# Shaping a nanobody against a HEPN domain protein

The starting design is a nanobody (VHH) whose three binding loops rest against a mostly helical surface of its target, the SAV-6107-like HEPN domain-containing protein from Actinomycetes.

Target sequence: MDTRKTRTTSRKRSSRGGAVGSLGRAGRAEVHRGRAVAATGPSERFVEAYRAARCAAGALLAPGPRRRGPVDVWHRLAAEVPELGEWATAFGGYSALAAAVEDGLPRTISARMADDFLWAVGRFMDLVDQRLGVLGPAA

Starting nanobody: EVQLVESGGGLVQPGRSLTLSCAASGFIFRFFLTGWYRQAPGKQRELVAAILGDVAFYADSVKGRFTISRDNAKNSIYLQMNSLRPEDTALYYCAAFDVDAGKHYWGQGTQVTVSS

Structure prediction before any mutation:
């Protein structure tokens, strides 16, 4: 349980634990990236990479309703962090595919596609880490 | 400079077919998020088809009618459009996302008009 304040970024004005939420999502992003790297199947690799990207994007966003319901993280990222808007558009294009694969619908994901996607997610996560002031593996 | 050049648009009757082509210069198509978008007058630009590595992805409205493909030797992607309908009328754009630059490159677009 993270009970301490780590740091408040300038784009977050609230005294509520915005910096704590951001670090928690960045940590979850790294867990999903690790699962994607360790995955033996392309569908698992793709899904875990997509989850890593979503969590990383979430680390840059102001806190919102957390009770339930989907959050269109890519539209929010484009609005709140415009310099990453092109990345948001790119990842948003995968949302339907990722949802279908997560639901177990029969979709063929090639090993090449999964590997290329994971590589792109790694590049995106490096940019997120730079903005958070956290040294990532590639920073 | 990076350029994407679309061609193959035109005026056709409903039920007919067209093939759109997109040639890239200044970079090599990456397999990530390369595809076709379209924008009808008064509507938002929408993804039509993307090629993701070896996997094609299609908007629901065009599944079974459109086929995306890529020719790496020609650094080109294609959109085969069969059984065209009036609602397919739009300006069609080729787009490619460059992971190193972190941005999309867009063509100027090619007009497809489906009308009796």
């Amino acid at each position: 349980m993270d009970t301490r304040k780590t740091r408040t970024t300038s784009r977050k004005r609230s005294s509520r634990g915005g910096a704590v939420g951001s670090l928690g999502r960045a940590g979850r992003a790294e867990v999903h990236r690790g699962r994607a790297v360790a995955a033996t199947g392309p569908s698992e690799r793709f899904v875990e990479a997509y989850r890593a990207a979503r969590c990383a994007a979430g680390a840059l966003l102001a806190p919102g309703p957390r009770r339930r319901g989907p959050v269109d993280v890519w539209h929010r990222l484009a609005a709140e962090v415009p310099e990453l808007g092109e990345w948001a558009t790119a990842f948003g294009g995968y949302s339907a595919l990722a949802a279908a694969v997560e639901d177990g619908l029969p979709r063929t994901i090639s090993a090449r596609m999964a590997d290329d996607f994971l590589w792109a997610v790694g590049r995106f996560m490096d940019l997120v880490d730079q903005r958070l002031g956290v040294l990532g593996p590639a920073a | 400079e990076v350029q994407l050049v679309e061609s193959g648009g035109g005026l056709v009757q409903p039920g007919r077919s067209l093939t759109l082509s997109c040639a890239a210069s200044g970079f090599i198509f990456r397999f990530f998020l390369t595809g076709w978008y379209r924008q009808a007058p008064g509507k938002q630009r929408e993804l039509v088809a993307a090629i993701l590595g070896d996997v094609a992805f299609y908007a629901d409205s065009v599944k079974g009618r459109f086929t995306i493909s890529r020719d790496n030797a020609k650094n080109s992607i294609y959109l085969q459009m069969n059984s065209l309908r009036p609602e397919d009328t739009a300006l069609y754009y080729c787009a490619a996302f460059d992971v190193d630059a972190g941005k999309h490159y867009w063509g100027q677009g090619t007009q497809v008009t489906v009308s009796s």

Residues are numbered sequentially along each chain, without an antibody numbering scheme. The nanobody's CDR1 and CDR2 loops gather around target Tyr94, while CDR3 reaches from target Glu86 across to Arg123. Every structure and outcome here comes from computation, and none from measurement.

## The loops around target Arg123 and Tyr94

What does D100W do, given that Asp100 in CDR3 forms a salt bridge with target Arg123? The variant underperforms the start in silico by a wide margin and cannot be placed reliably on the target. Tryptophan removes the negative charge and adds a large ring, and either could be responsible.

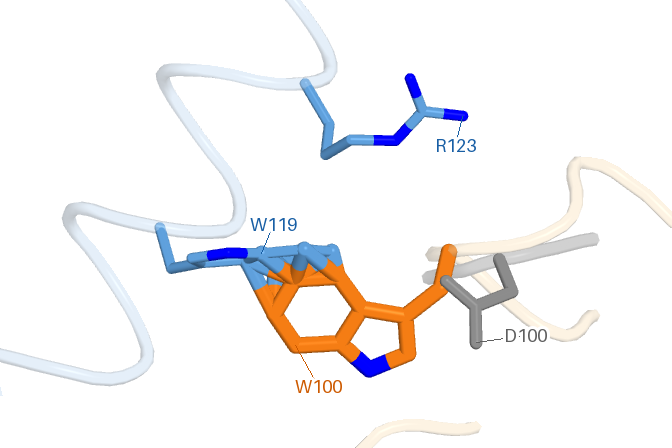
D100W is shown near target Trp119 and Arg123, with the old side chain in gray, the new one in orange and the target's residues in blue. Throughout, dashed lines are the polar contacts of just the one model drawn; a bond that most other predictions lack is treated as absent in the text.

Binder Phe32 rests against target Tyr94, Phe117 and Ala120, and binder Phe97 against target Glu86, Trp87 and Ala90. How does F32M+F97W fare? It is predicted to weaken binding greatly, and no dependable complex emerges. Tryptophan may be too large for the space at 97, but this round cannot separate the two substitutions.

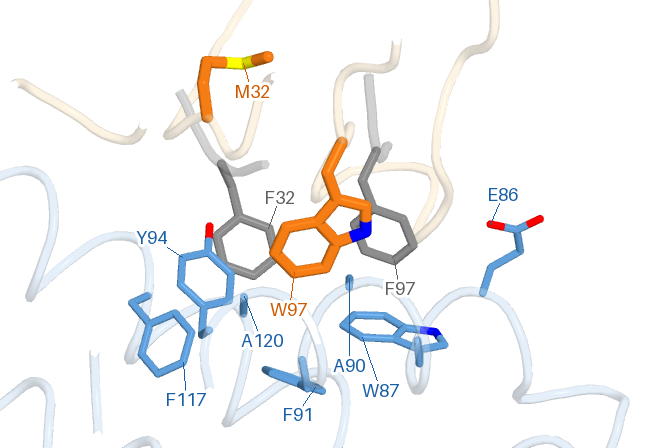
F32M+F97W is shown with target residues including Trp87, Ala90, Tyr94 and Phe117.

What happens when L52E puts a charge in CDR2, where Leu52 touches target Tyr94 and Met113? The predicted effect is positive, and this becomes the best design so far. Glu52 keeps the contact with Met113 but lies near target Asp116, another negative charge, so the contacts do not explain the gain.

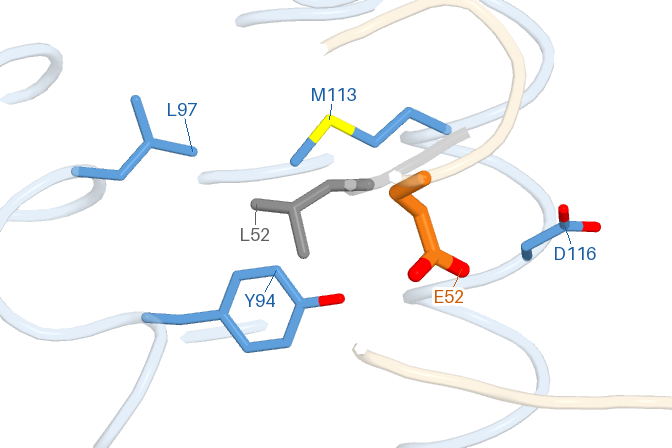
L52E is shown among target Tyr94, Leu97, Met113 and Asp116.

In that design, binder Phe32 meets target Asp116, Phe117 and Ala120, while binder Gly53 has no consistent partner. What comes of F32M+G53S? The pair is predicted to improve binding and is carried forward. Met32 lies against target Tyr94 and Ala120, Ser53 grazes target Ser110 and Arg112, and binder Phe57 gains contact with target Met113. A flexible methionine may let the loops settle differently, though either substitution could account for the gain. Its acceptance here casts suspicion on F97W in the earlier pair.

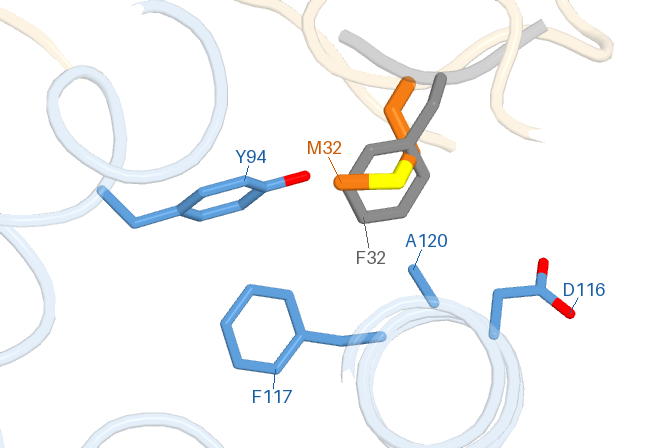
F32M is shown beside target Tyr94, Asp116, Phe117 and Ala120.

## The target helix from Glu86 to Tyr94

Binder Leu33 covers target Ala90, Gly93 and Tyr94. Binder His104 hydrogen-bonds to target Glu86 through both backbone and side chain, and nestles against Glu86, Thr89 and Ala90. Which way does L33W+H104N move the prediction? The variant is predicted to bind more weakly than the best design so far.

Asn104 still hydrogen-bonds to Glu86 but lacks the ring's packing. Trp33 retains Ala90 and Tyr94, while its neighbour Met32 loses target Tyr94 and Ala120. Lost packing in either loop plausibly outweighs a new contact between binder Ser53 and target Met113.

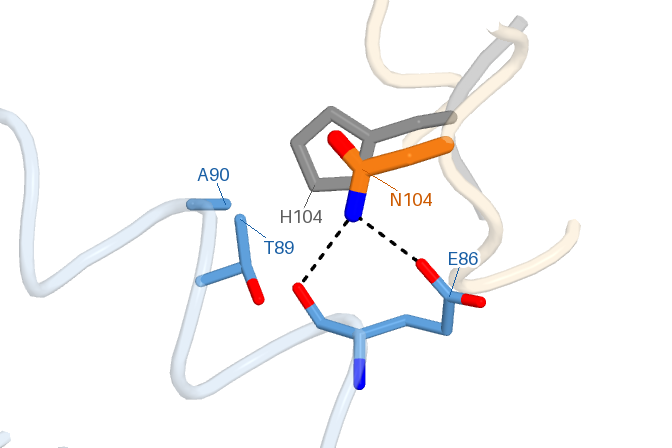
H104N is shown against target Glu86, Thr89 and Ala90.

Binder Glu52 now leans on target Tyr94 and hydrogen-bonds to it. What does shortening it with E52S do? The substitution is predicted to strengthen binding and is kept. Ser52 preserves the hydrogen bond and touches both Tyr94 and target Met113. Binder Met32 gains a backbone hydrogen bond to Tyr94, binder Ser53 takes over from Phe57 against Met113, and binder Asp54 reaches target Arg112. A small, neutral hydroxyl probably lets CDR2 fit more closely than glutamate does, while offering a bond that leucine cannot.

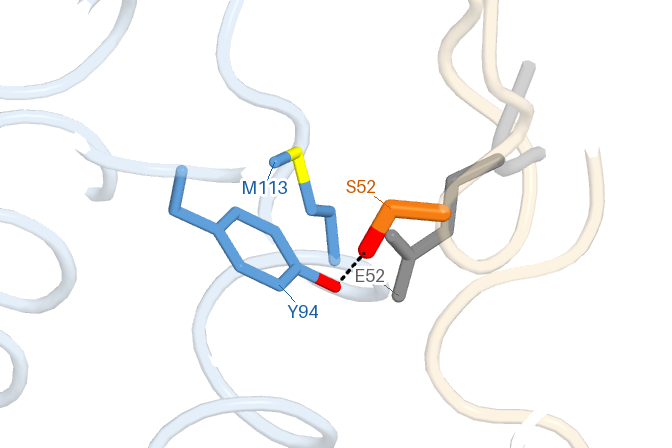
E52S is shown next to target Tyr94 and Met113.

## The CDR3 salt bridge and the nonpolar contacts

Binder Val55 touches target Ser110 and Met113, and binder Asp100 still pairs with target Arg123. What is the effect of V55K+D100S? The predicted effect is strongly negative, with no trustworthy bound arrangement. Serine cannot form the salt bridge, and lysine brings a positive charge toward a stretch that includes target Arg112. Either could contribute.

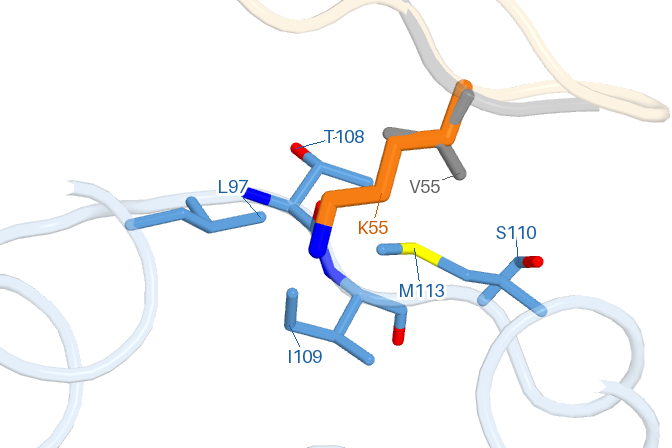
V55K is overlaid on the earlier design's pose, near target Leu97, Ile109, Ser110 and Met113.

What if position 100 keeps its charge, as in D100E+G102N, which lengthens the partner of target Arg123 and replaces a glycine that only brushes target Glu86 and Trp87? This variant is predicted to bind far more weakly. Glu100 lies against target Trp119 without the salt bridge, and Asn102 hydrogen-bonds to Trp87. The nanobody shifts, losing the Met32 backbone bond and Leu33 contact with target Tyr94, along with the Leu47 contact with target Gly93. The bridge may need aspartate's shorter reach, or the loop may need glycine's flexibility.

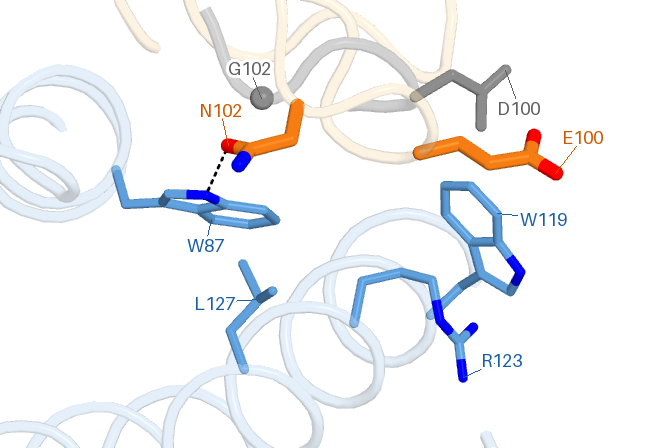
D100E+G102N is shown with target Trp87, Trp119, Arg123 and Leu127.

Binder Ser53 touches target Arg112 and Met113 and hydrogen-bonds to Asp116, while binder Phe97 sits on target Glu86, Trp87 and Ala90. How does S53T+F97R compare with the best design so far? It underperforms severely in silico, and its position on the target is uncertain. Threonine adds only a methyl group, so the likelier cause is arginine, whose charge would be costly to bury even with Glu86 nearby.

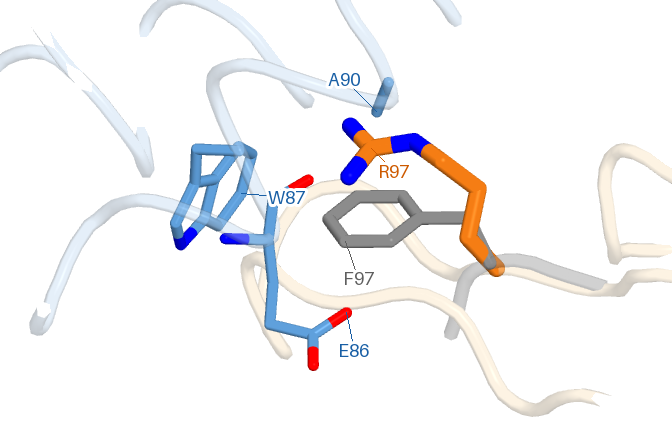
F97R is superimposed on the earlier design's pose, beside target Glu86, Trp87 and Ala90.

What follows from L33I+D100S, which alters the leucine on target Ala90 and Tyr94 and the aspartate paired with target Arg123? The pair is predicted to impair binding greatly and yields no reliable complex. Isoleucine branches closer to the backbone and may fit poorly. Still, every variant lacking Asp100 falls far behind, which points toward the missing salt bridge.

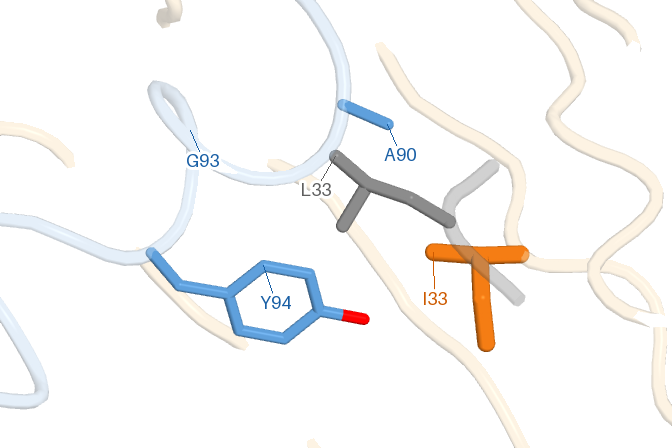
L33I is laid over the earlier design's pose, with target Ala90, Gly93 and Tyr94.

## Around target Asp116

Binder Met32 contacts target Ala90, Tyr94 and Ala120, with a backbone hydrogen bond to Tyr94. Binder Ser53 remains against target Arg112 and Met113, bonded to Asp116. What does M32I+S53T bring? It outperforms the best design so far in silico and takes its place.

Ile32 turns to target Asp116 and Trp119. Thr53 keeps serine's interactions and adds packing against Asp116, although binder Asp54 loses its packing against Arg112. These branched side chains may fill the space along this helix more snugly, but neither earns the credit alone. The result also supports F97R as the main problem in S53T+F97R.

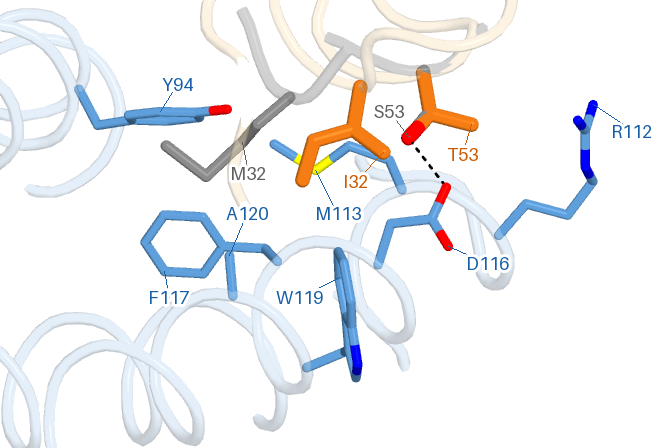
M32I+S53T is shown with target residues including Arg112, Met113, Asp116 and Trp119.

## Around target Glu86 and Trp87

Binder Lys103 rests on target Glu86, while binder His104 hydrogen-bonds to that glutamate and lies against it, Thr89 and Ala90. What does K103R+H104F change? Predicted binding stays about level, and the pair is not adopted. Arg103 only skims Glu86, and binder Ile32 loses target Trp119. Phe104 gives up the side-chain hydrogen bond but keeps the backbone bond and the packing, suggesting that one ring can stand in for another.

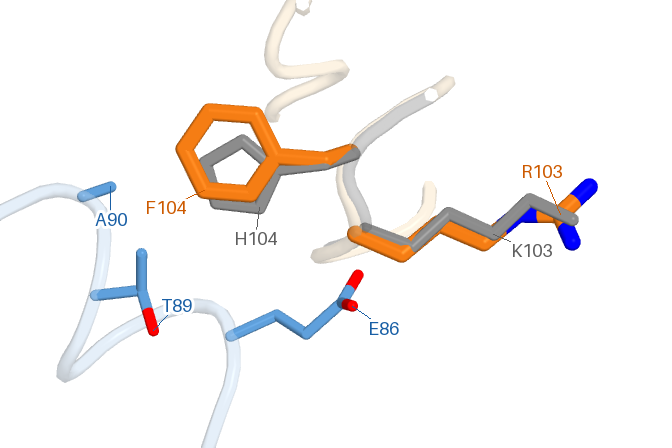
K103R+H104F is shown facing target Glu86, Thr89 and Ala90.

What about H104D, which replaces that same ring over target Glu86, Thr89 and Ala90 with a short acid? It is predicted to weaken binding sharply, leaving no credible placement. Aspartate probably both sacrifices the packing and repels Glu86.

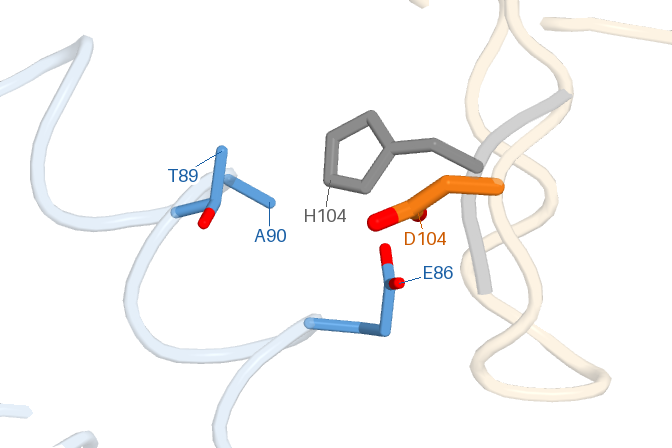
H104D is overlaid on the earlier design's pose, near target Glu86, Thr89 and Ala90.

Binder Ser52 hydrogen-bonds to target Tyr94 and touches it and Met113, while binder Phe97 still covers target Glu86, Trp87 and Ala90. Where does S52L+F97M land? Its predicted effect is heavily negative, and the complex cannot be modelled with confidence. Leucine has no hydroxyl for Tyr94, and methionine lacks phenylalanine's flat face. Because the start docks with Leu52, the change at 97 is suspect, though both may matter.

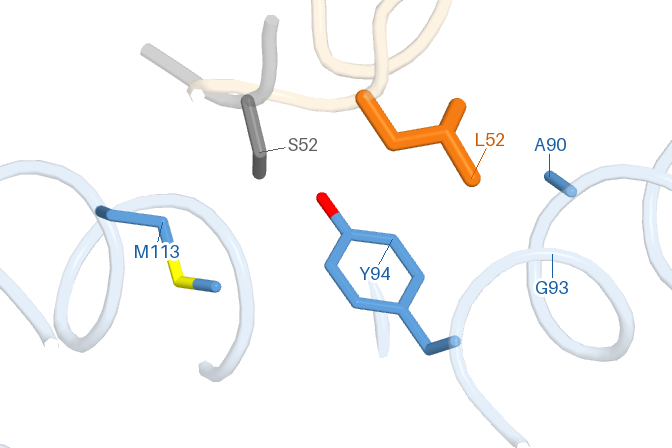
S52L is shown with target Ala90, Gly93, Tyr94 and Met113.

Binder Gly102 makes only glancing contact with target Glu86 and Trp87. What happens when G102Y gives it a large side chain? The variant is predicted to bind much more weakly. Tyr102 reaches target Trp87 and Leu127, but binder Ile32 loses target Asp116 and Trp119, and binder Val99 loses target Ala120. As with Asn102, a local contact comes with losses elsewhere, perhaps because a side chain here disturbs how the loop sits.

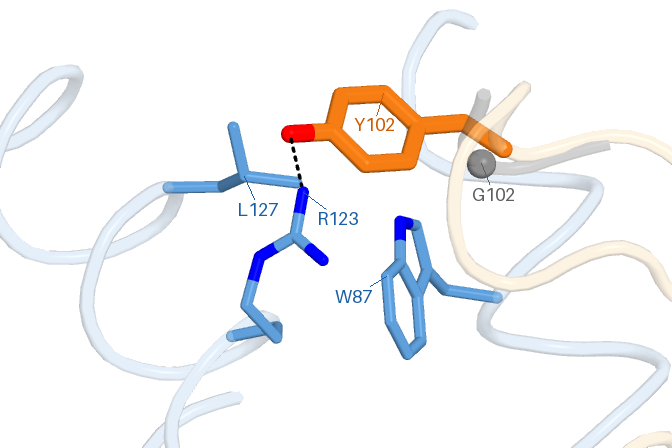
G102Y is shown near target Trp87, Arg123 and Leu127.

How does H104F behave alone, replacing the histidine that bonds to target Glu86 and touches Thr89 and Ala90? The predicted effect is roughly neutral, so His104 stays. Phe104 again preserves the backbone bond and packing, while binder Val55 loses contact with target Ser110. The ring seems to matter more than its side-chain hydrogen bond, and the similar result for K103R+H104F suggests that K103R makes little difference.

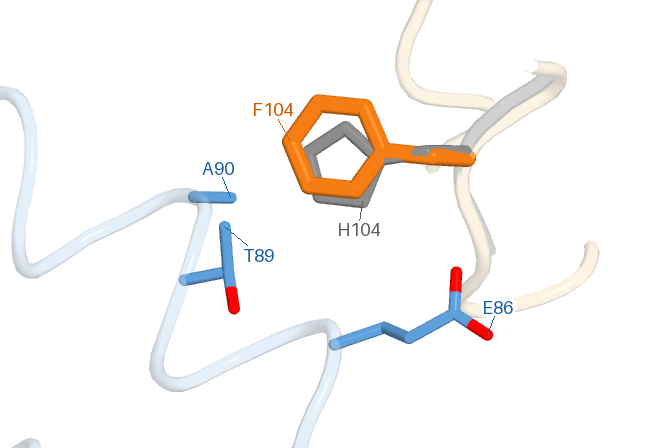
H104F is shown against target Glu86, Thr89 and Ala90.

## The whole interface

The best design overall comes from the M32I+S53T round. It differs from the start by F32I+L52S+G53T, has a confidently modelled interface, and is predicted to bind far more tightly than the starting nanobody.

Final nanobody: EVQLVESGGGLVQPGRSLTLSCAASGFIFRFILTGWYRQAPGKQRELVAAISTDVAFYADSVKGRFTISRDNAKNSIYLQMNSLRPEDTALYYCAAFDVDAGKHYWGQGTQVTVSS

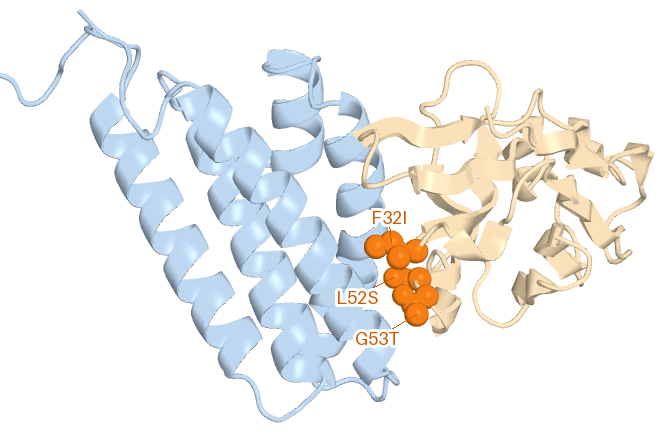
The whole final complex is shown with the target in pale blue, the binder in pale orange and the side chains that differ from the start as orange spheres.

In CDR3, the predictions favor Asp100 paired with target Arg123, Phe97 over target Trp87 and Ala90, and glycine at 102. Position 104 suits a ring, either histidine or phenylalanine, with its backbone bonded to target Glu86. Binder Val99, which is never varied, spans target Trp87, Trp119, Ala120 and Arg123.

In CDR1 and CDR2, they favor moderate nonpolar side chains and small hydroxyls. Ile32 lies against target Asp116 and Trp119, and Leu33 against target Ala90 and Tyr94. Ser52 and Thr53 hydrogen-bond to target Tyr94 and Asp116, respectively.

The predictions argue against tryptophan at binder position 100, tyrosine at 102 and aspartate at 104. Paired substitutions also caution, less directly, against other replacements of Asp100 and against changing Phe97 or Leu33. In these models, the target favors a binder that fits closely around its Tyr94 and Asp116 while keeping the CDR3 salt bridge and ring contacts in place.